Comparing antibody variants against the molybdopterin synthase sulfur carrier subunit

The target, molybdopterin synthase sulfur carrier subunit: MTNSSSITVLYFAQVAELVGTRQENWPLSAELSVADWVESLVARYPQLAPLQRRLKIAVNQEYAHKQTLIRVGDEVAVFEPVTGG

The starting antibody Fv: VH: EVQLVQSGAEVKKPGASVKVSCKASGYNITDYWTHWVRQAPGQGLEWIGGILIKRGRIKYRQKFQGRVTMTADTSTSTVYMELSSLRSEDTAVYYCARRDFTYIGVYIIIVFAVWGQGTLVTVSS VL: DVQVTQSPSSLSASVGDRVTITCRSSQSILYYGGNNAASWYLHKPGKAPQLLIYEASNRYSGVPDRFSGSGSGTDFTLTISSLQPEDFATYYCMQGLIDEYTFGQGTKVEIK

Co-folded model of the target and the binder:
Amino acid sequence: MTNSSSITVLYFAQVAELVGTRQENWPLSAELSVADWVESLVARYPQLAPLQRRLKIAVNQEYAHKQTLIRVGDEVAVFEPVTGG
Amino acid sequence: EVQLVQSGAEVKKPGASVKVSCKASGYNITDYWTHWVRQAPGQGLEWIGGILIKRGRIKYRQKFQGRVTMTADTSTSTVYMELSSLRSEDTAVYYCARRDFTYIGVYIIIVFAVWGQGTLVTVSS
Amino acid sequence: DVQVTQSPSSLSASVGDRVTITCRSSQSILYYGGNNAASWYLHKPGKAPQLLIYEASNRYSGVPDRFSGSGSGTDFTLTISSLQPEDFATYYCMQGLIDEYTFGQGTKVEIK
């Protein structure tokens, strides 16, 4: 596995449509919390703002909470919530 | 078909180490977390730790930190758990389990759906 | 460390009974986006644990409709609407947080 001061971001469903890609390398020079990273995500893609509080985030195949740290080399998945059933 | 097959039962003396293997088939072990869970006689299930090879991530329950090491051999599709400085209370059945997840338009994390058959480790004088 | 406590520790029931098992964690385990990391497992002696419910309320593939889960935050419930002979087992909830998973102490469901 190669760490090049980035994370791999995966986008699913409506999030991928709003962002315009299913995957990107996101530059990351230092670790930060999921909450802070989501702020950066919405700053880059303002069209995500209506979904922001409801986005689901996974880090390395585990659901994350707002204090979860994202580190260089991590895989971060972003998808819209499954509402109720 | 996805399967996890573990090494056989072990009898150890206090202070020794044990290394349990978990051989996977039907998938690439680098793509999934492999976790270890044990059950001592008369006790409940206890999570020990896990490894995600693709991302170089390992985590151990704090109580085992310093006594447990998890490794893998991708050429044989095998994950190992080694527990050192064994005590009588480490007598348990040790299970490996794969952490599942699915991308079906929605990222879904499924915890511990596929399990090995268990390995009895007995620690006695 | 997250502490997870199940209630009751054991119960006796008959085939056809409705069974309810509760699980409480010492801290809230809300994923970003509001989902819970709670899951439920069935365990019989000599067999590997079997996943029943994930993310508090979702039945795993092949799990009968009589099993349902509910709850959020710190309090979660497993319900078996009509107990069957194969349901006599020990049930565990598990809750996850970054870096650790914690099982409850288990609830043994025995035939009356």
């Amino acid at each position: 596995m190669t760490n090049s001061s980035s994370i791999t971001v995966l986008y699913f469903a409506q999030v991928a449509e709003l962002v315009g890609t299913r995957q990107e390398n996101w530059p990351l020079s230092a670790e930060l919390s999921v909450a802070d990273w989501v702020e950066s995500l919405v700053a880059r893609y303002p069209q995500l703002a209506p979904l922001q509080r409801r986005l689901k985030i996974a880090v390395n195949q585990e659901y994350a909470h707002k204090q979860t740290l994202i580190r260089v080399g991590d895989e971060v998945a972003v998808f819209e919530p499954v509402t109720g059933g | 078909e996805v399967q996890l097959v573990q090494s056989g039962a072990e009898v150890k003396k206090p202070g020794a180490s044990v290394k349990v293997s978990c051989k996977a088939s039907g998938y690439n072990i680098t793509d999934y977390w492999t976790h270890w869970v044990r059950q001592a006689p008369g006790q409940g299930l206890e999570w020990i730790g896990g490894i995600l090879i693709k991302r170089g991530r390992i985590k151990y329950r704090q109580k085992f930190q310093g006594r447990v090491t998890m490794t893998a051999d991708t050429s044989t599709s095998t994950v190992y758990m080694e527990l050192s400085s064994l005590r009588s209370e480490d007598t348990a059945v040790y299970y490996c389990a794969r952490r599942d997840f699915t991308y079906i338009g929605v990222y879904i994390i499924i915890v511990f759906a596929v399990w090995g058959q268990g390995t009895l480790v007995t620690v006695s004088s | 460390d997250v502490q997870v406590t199940q209630s009751p520790s054991s119960l006796s029931a008959s085939v056809g009974d409705r069974v309810t098992i509760t699980c409480r964690s010492s801290q809230s385990i809300l994923y970003y986006g509001g989902n819970n990391a709670a899951s439920w497992y069935l365990h019989k002696p000599g067999k590997a644990p079997q996943l029943l419910i994930y993310e508090a309320s979702n039945r795993y593939s092949g799990v009968p409709d009589r099993f349902s889960g509910s709850g959020s935050g710190t309090d979660f419930t497993l319900t078996i609407s009509s107990l069957q002979p194969e349901d006599f087992a020990t049930y565990y909830c598990m809750q996850g947080l970054i870096d650790e998973y914690t099982f409850g102490q288990g609830t043994k469901v025995e035939i009356k």

Antibody residues are marked HC (heavy chain) or LC (light chain), and unmarked residues belong to the target. Numbering runs sequentially along each chain and follows no antibody scheme.

The site centres on the target loop from Asn60 to Lys66. The LC also reaches a hydrophobic patch formed by Val34, Val38 and Ile57, while the HC meets the acidic Asp74 and Glu75 and the nonpolar Phe12, Phe79 and Val82. All structures and binding effects here are a prediction model's plausible guesses, not measurements.

1. How would you describe the impact of HC arginine 55 to glutamate plus LC tyrosine 32 to valine on binding? Negative, the prediction suggests. In the starting design, HC Arg55 forms a salt bridge with Glu75, and LC Tyr32 covers the hydrophobic patch. Glutamate could repel Glu75 and valine may be too short for the patch, but the candidate cannot be placed reliably on the target, and neither mutation can be blamed alone.

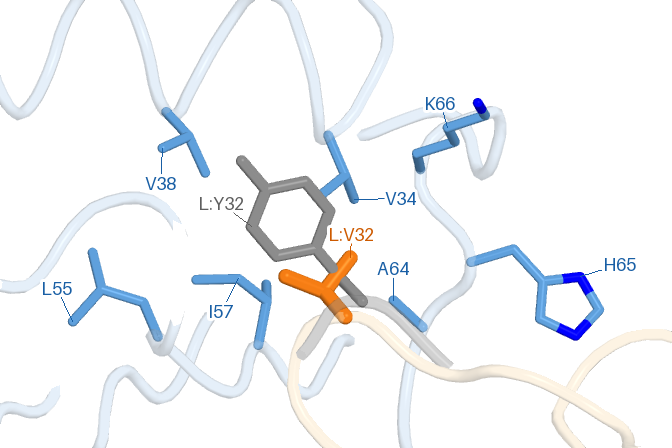
LC tyrosine 32 to valine, with the old side chain in gray, the new one in orange, and target residues including Val34, Val38 and Ile57 in blue. Dashes in these pictures mark polar contacts in a single prediction; the text goes by what most predictions agree on, which may be fewer bonds.

2. What's the verdict on LC tyrosine 31 to leucine with LC leucine 97 to glutamine? Neutral: predicted binding is about unchanged. LC Leu31 rests against Tyr63 as the tyrosine does, and LC position 97 gives up only a glancing contact with His65. The aromatic ring at LC position 31 appears dispensable, and the starting design stays.

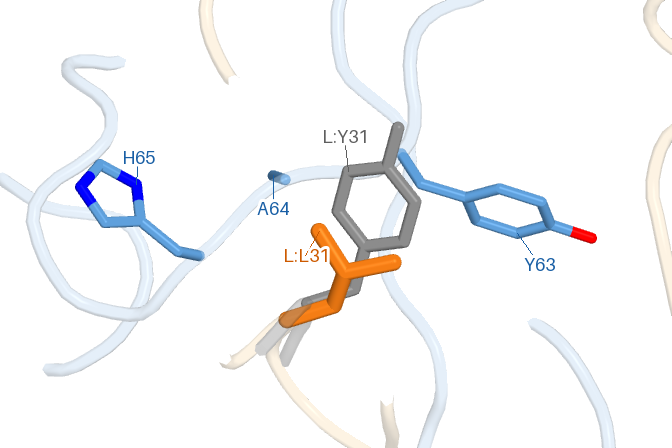
LC tyrosine 31 to leucine, shown with Tyr63, Ala64 and His65.

3. Does HC valine 106 to glycine, together with LC glycine 96 to glutamine, strengthen or weaken the complex? It strengthens it greatly in the model. LC Gln96 hydrogen-bonds to the Tyr63 backbone, where glycine has no lasting contact. HC position 106 lets go of Val82 and only grazes Ala13, while HC Lys54 gains a salt bridge with Glu75 and HC Ile108 meets Phe12. The new hydrogen bond, a more flexible HC loop, or both could be responsible. This candidate becomes the best design so far.

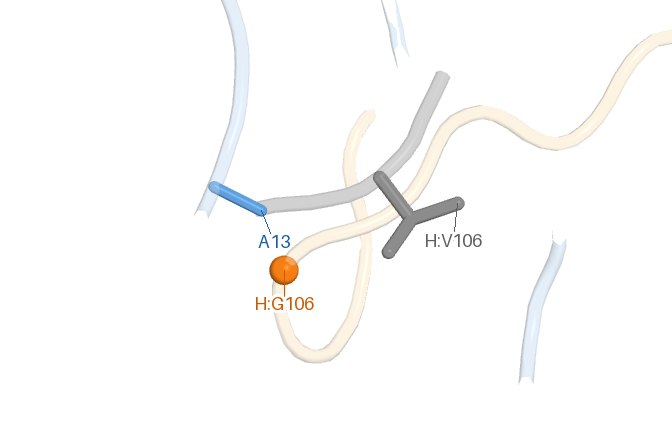
HC valine 106 to glycine near Ala13, with the previous binder overlaid on the new pose.

4. Is binding impaired by LC glycine 33 to serine? Yes, it is predicted to be. The residue's backbone hydrogen bond switches from Leu55 to Ala64. Although some contacts form elsewhere, the HC loses those from its Lys54 to Glu75, its Tyr107 to Val82 and its Ile108 to Phe12. Glycine may allow a loop shape that serine disfavours, with effects across the interface, so it stays.

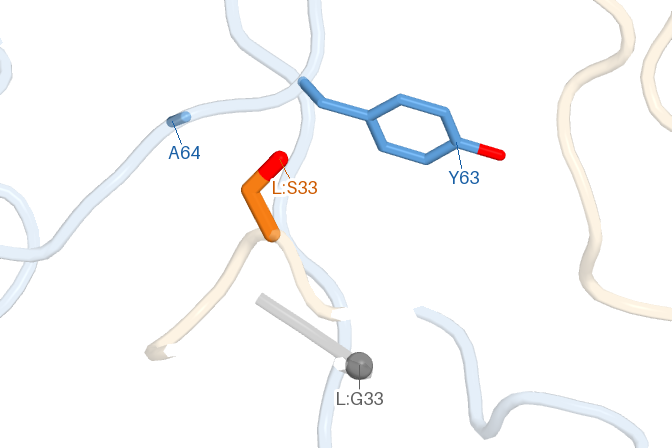
LC glycine 33 to serine beside Tyr63 and Ala64, with the previous binder overlaid on the new pose.

5. Suppose someone changes HC tyrosine 103 to lysine and LC tyrosine 32 to tryptophan. Would that be an upgrade for binding? No, the prediction is more of a wash. LC Trp32 keeps the hydrophobic patch covered and retains the backbone bond to Ala64, suggesting that either large aromatic fits. HC Lys103 still lies against Phe12, though it brings a positive charge near Arg22. Neither mutation is kept.

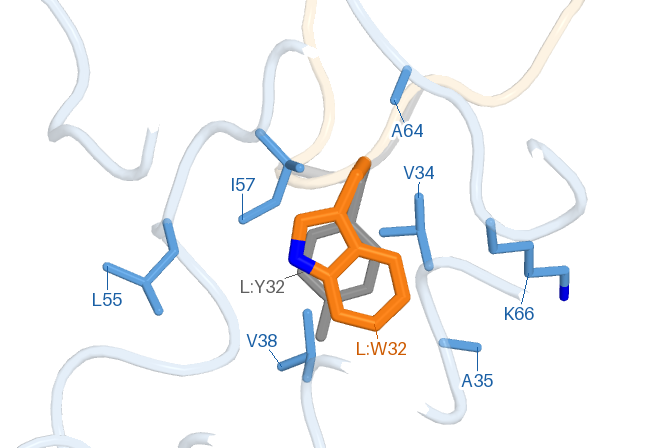
LC tyrosine 32 to tryptophan, shown with Val34, Ala35, Val38, Ile57 and Ala64.

6. How would you describe the impact of HC tyrosine 107 to serine? Negligible for computed binding. In the best design so far, the tyrosine leans on Val82, whereas serine only skims Phe79, Glu80 and Val82. That ring contact seems to contribute little, but removing it brings no gain and the tyrosine remains.

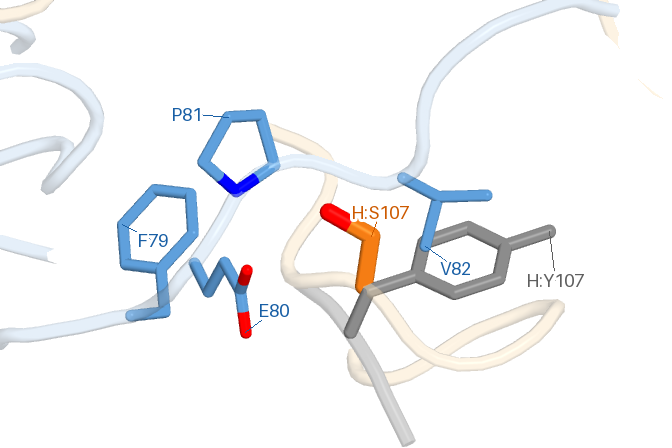
HC tyrosine 107 to serine beside the target stretch from Phe79 to Val82.

7. What's the verdict on HC arginine 55 to lysine? Neutral, with binding expected to stay about level. Lysine preserves the contacts with Asn60 and Glu75 and the hydrogen bond to the Gly73 backbone. Salt bridges to Glu75 disappear from both this position and HC Lys54, so they appear inessential when a long, positive side chain still fills the space. Arginine is retained.

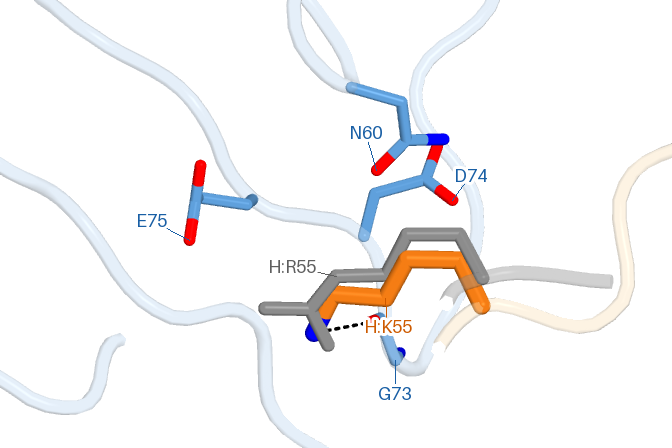
HC arginine 55 to lysine, shown with Asn60, Gly73, Asp74 and Glu75.

8. Does HC tyrosine 32 to tryptophan strengthen or weaken the complex? It does neither, as modelled. Both rings merely brush Gln61, so the larger one presumably finds no useful surface to bury. HC Arg99 gains a hydrogen bond to the Gln61 backbone without evident benefit, and the mutation is set aside.

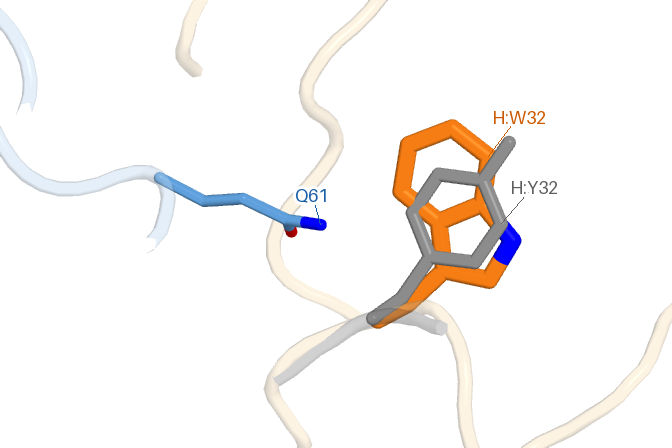
HC tyrosine 32 to tryptophan next to Gln61.

9. Is binding impaired by LC tyrosine 31 to glycine? Not at all; it is predicted to be enhanced. The tyrosine lies across Tyr63, Ala64 and His65, while glycine scarcely reaches the last two. With the ring gone, however, LC Asn35, LC Gln96 and LC Leu97 all settle against Tyr63, although LC Gly33 loses its backbone bond to Leu55. Removing bulk may let these neighbours close in, which would also explain why the still sizeable leucine in candidate 2 shows no benefit. This is now the best design so far.

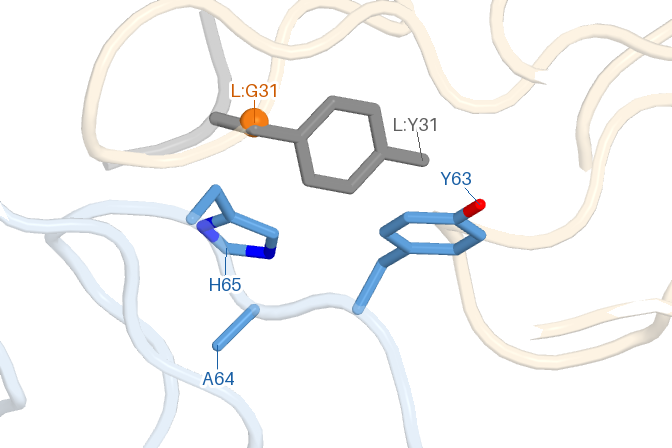
LC tyrosine 31 to glycine, shown with Tyr63, Ala64 and His65.

10. Suppose someone changes LC alanine 37 to leucine. Would that be an upgrade? No, a downgrade in predicted binding. Both side chains touch Tyr63, but with leucine present, LC Asn35 leaves that ring and HC Phe101 leaves Ala58. A new hydrogen bond from the LC Gly33 backbone to Lys56 apparently fails to compensate. The space around Tyr63 is probably too tight for leucine, and alanine stays.

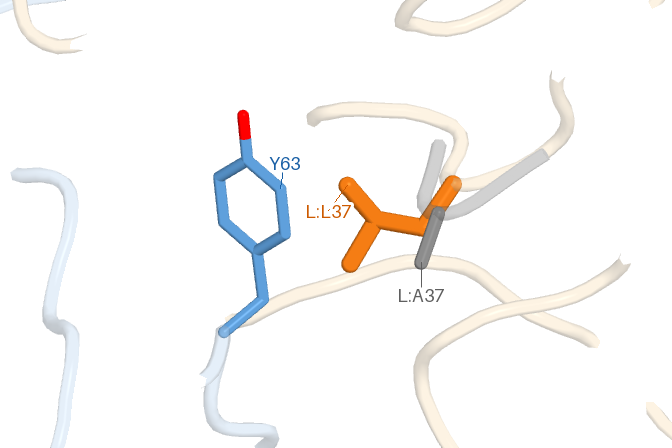
LC alanine 37 to leucine beside Tyr63.

11. How would you describe the impact of HC arginine 55 to asparagine plus HC phenylalanine 101 to arginine? Negative for binding, by the model's estimate. The shorter, neutral HC Asn55 hydrogen-bonds to Asn60 but gives up both packing and charge pairing with Glu75. HC Arg101 stays against Gln61 and hydrogen-bonds to it, yet lacks the phenylalanine's contact with Ala58. The new polar bonds may be a poor trade for the lost packing, though the two effects cannot be separated. Both mutations are dropped.

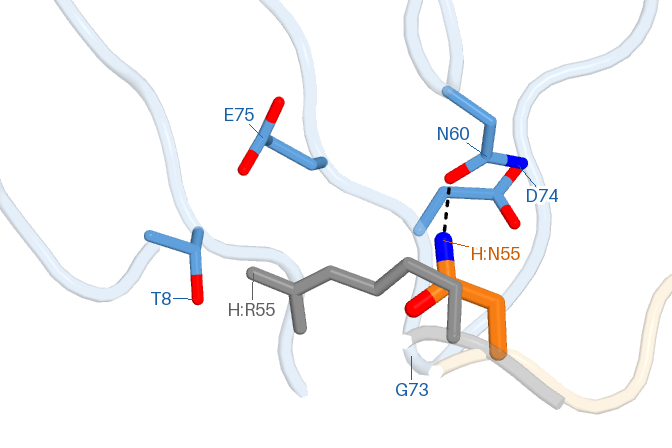
HC arginine 55 to asparagine, shown with Thr8, Asn60, Gly73, Asp74 and Glu75.

12. What's the verdict on LC asparagine 35 to tyrosine? Neutral: modelled binding hardly moves. Tyrosine keeps the contact with Lys56, reaches Pro81 and hydrogen-bonds to the Arg54 backbone, but it no longer touches Tyr63. The gains and the loss plausibly cancel, and asparagine remains.

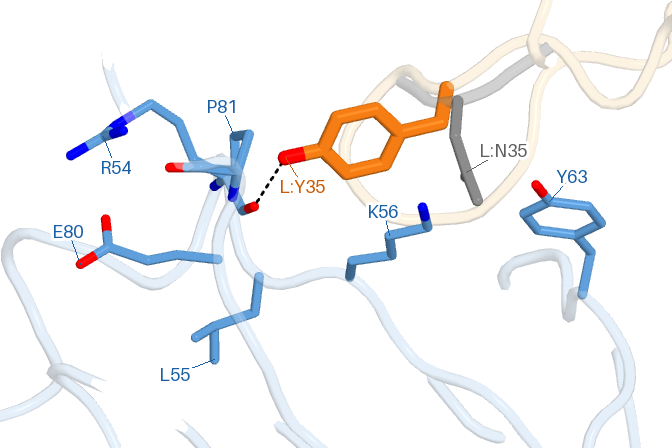
LC asparagine 35 to tyrosine, shown with Arg54, Lys56, Tyr63 and Pro81.

13. Does HC isoleucine 110 to leucine, combined with LC tyrosine 32 to arginine, strengthen or weaken the complex? It is predicted to weaken it severely. LC Arg32 finds no stable partner, abandoning the hydrophobic patch and the backbone bond to Ala64. HC Leu110 loses the isoleucine's packing and backbone hydrogen bond with Tyr63 and only grazes Gln61. The whole antibody shifts on the target. A charged group is a likely misfit among valines and isoleucine, but the altered branching at HC position 110 may also matter. Neither mutation goes forward.

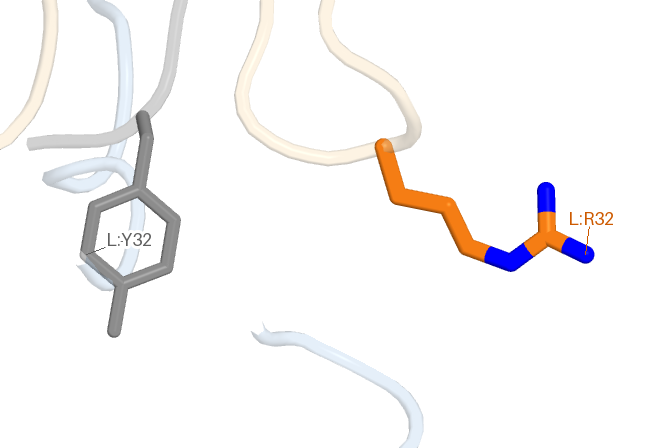
LC tyrosine 32 to arginine, with the previous binder overlaid on the new pose.

14. Is binding impaired by HC tryptophan 33 to threonine? No, it is expected to be preserved. Tryptophan hydrogen-bonds to the Asn60 backbone and rests on Glu62, while threonine makes only faint contact with Asn60 and Gln61. HC Lys59 also loses its salt bridge with Glu62. HC Arg99 may make up the difference through new hydrogen bonds to the Asn60 backbone and to Gln61. With no net gain, tryptophan stays.

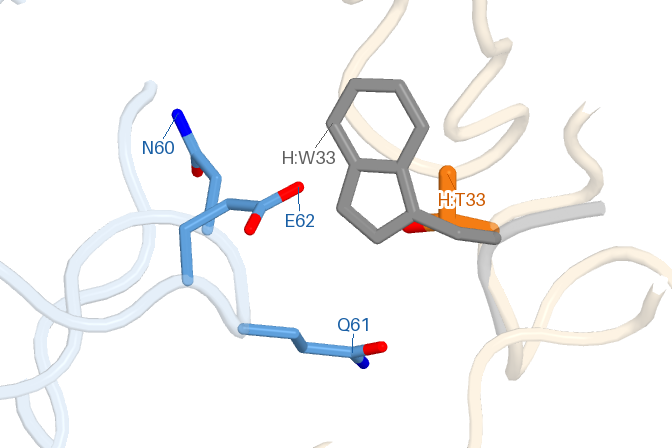
HC tryptophan 33 to threonine beside Asn60, Gln61 and Glu62.

15. Suppose someone changes HC arginine 99 to leucine. Would that be an upgrade for binding? Yes, a predicted upgrade. Arginine's hydrogen bond to the Gln61 backbone is lost, leucine lightly touches Gln61 and Glu62, and LC Tyr101 now presses against Glu62. These contacts do not fully explain the gain. One possibility is that arginine, which has no salt bridge to the target in the best design so far, costs more to strip of water than its hydrogen bond repays. The mutation is kept.

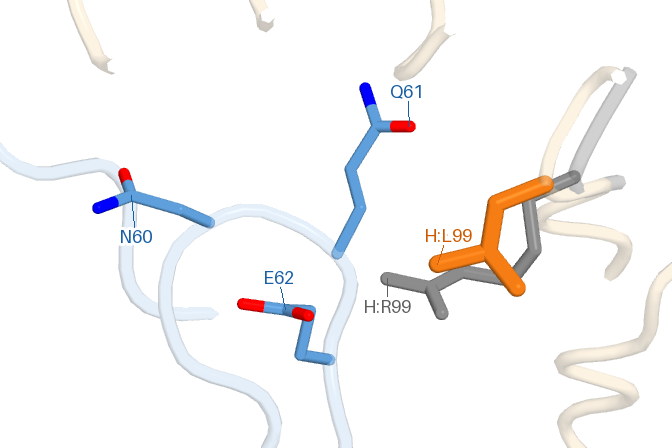
HC arginine 99 to leucine, shown with Asn60, Gln61 and Glu62.

The best design overall is candidate 15: VH: EVQLVQSGAEVKKPGASVKVSCKASGYNITDYWTHWVRQAPGQGLEWIGGILIKRGRIKYRQKFQGRVTMTADTSTSTVYMELSSLRSEDTAVYYCARLDFTYIGGYIIIVFAVWGQGTLVTVSS VL: DVQVTQSPSSLSASVGDRVTITCRSSQSILGYGGNNAASWYLHKPGKAPQLLIYEASNRYSGVPDRFSGSGSGTDFTLTISSLQPEDFATYYCMQQLIDEYTFGQGTKVEIK

It combines HC arginine 99 to leucine, HC valine 106 to glycine, LC tyrosine 31 to glycine and LC glycine 96 to glutamine. It is predicted to bind far better than the starting design, and its interface is modelled with confidence.

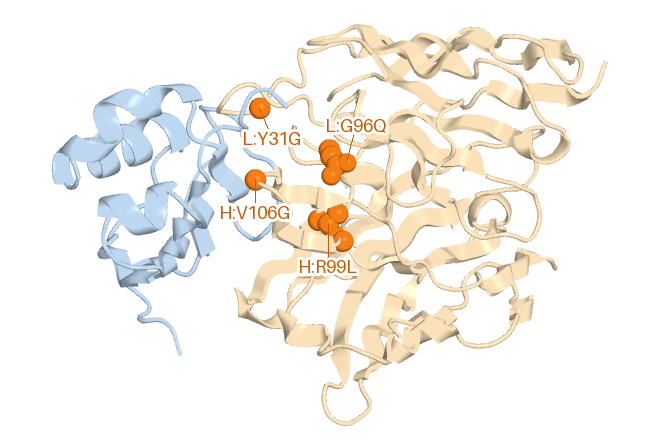
The whole final complex, with the target in pale blue, the binder in pale orange and the side chains that differ from the start as orange spheres.

The predictions favour a close fit around Tyr63, supplied by HC Ile110 and by LC Asn35, LC Ala37, LC Glu55, LC Gln96 and LC Leu97. Small residues seem to make that fit possible: glycine does best of those tried at LC positions 31 and 33, and alanine beats leucine at LC position 37. Glutamine at LC position 96 and glycine at HC position 106 are favoured as a pair. The patch of Val34, Val38 and Ile57 appears to want a large aromatic, tyrosine or tryptophan, at LC position 32.

On the HC, the favoured design has leucine at position 99, phenylalanine at position 101 against Ala58, Gln61 and Phe79, and a long, positive side chain at position 55 near Glu75. HC positions 32, 33, 103 and 107 tolerate the substitutions tried. The predictions argue against crowding Tyr63 or putting serine at LC position 33. On the less certain evidence of paired mutations, they also discourage a small or charged residue at LC position 32, an acidic or short one at HC position 55, arginine at HC position 101 and leucine at HC position 110.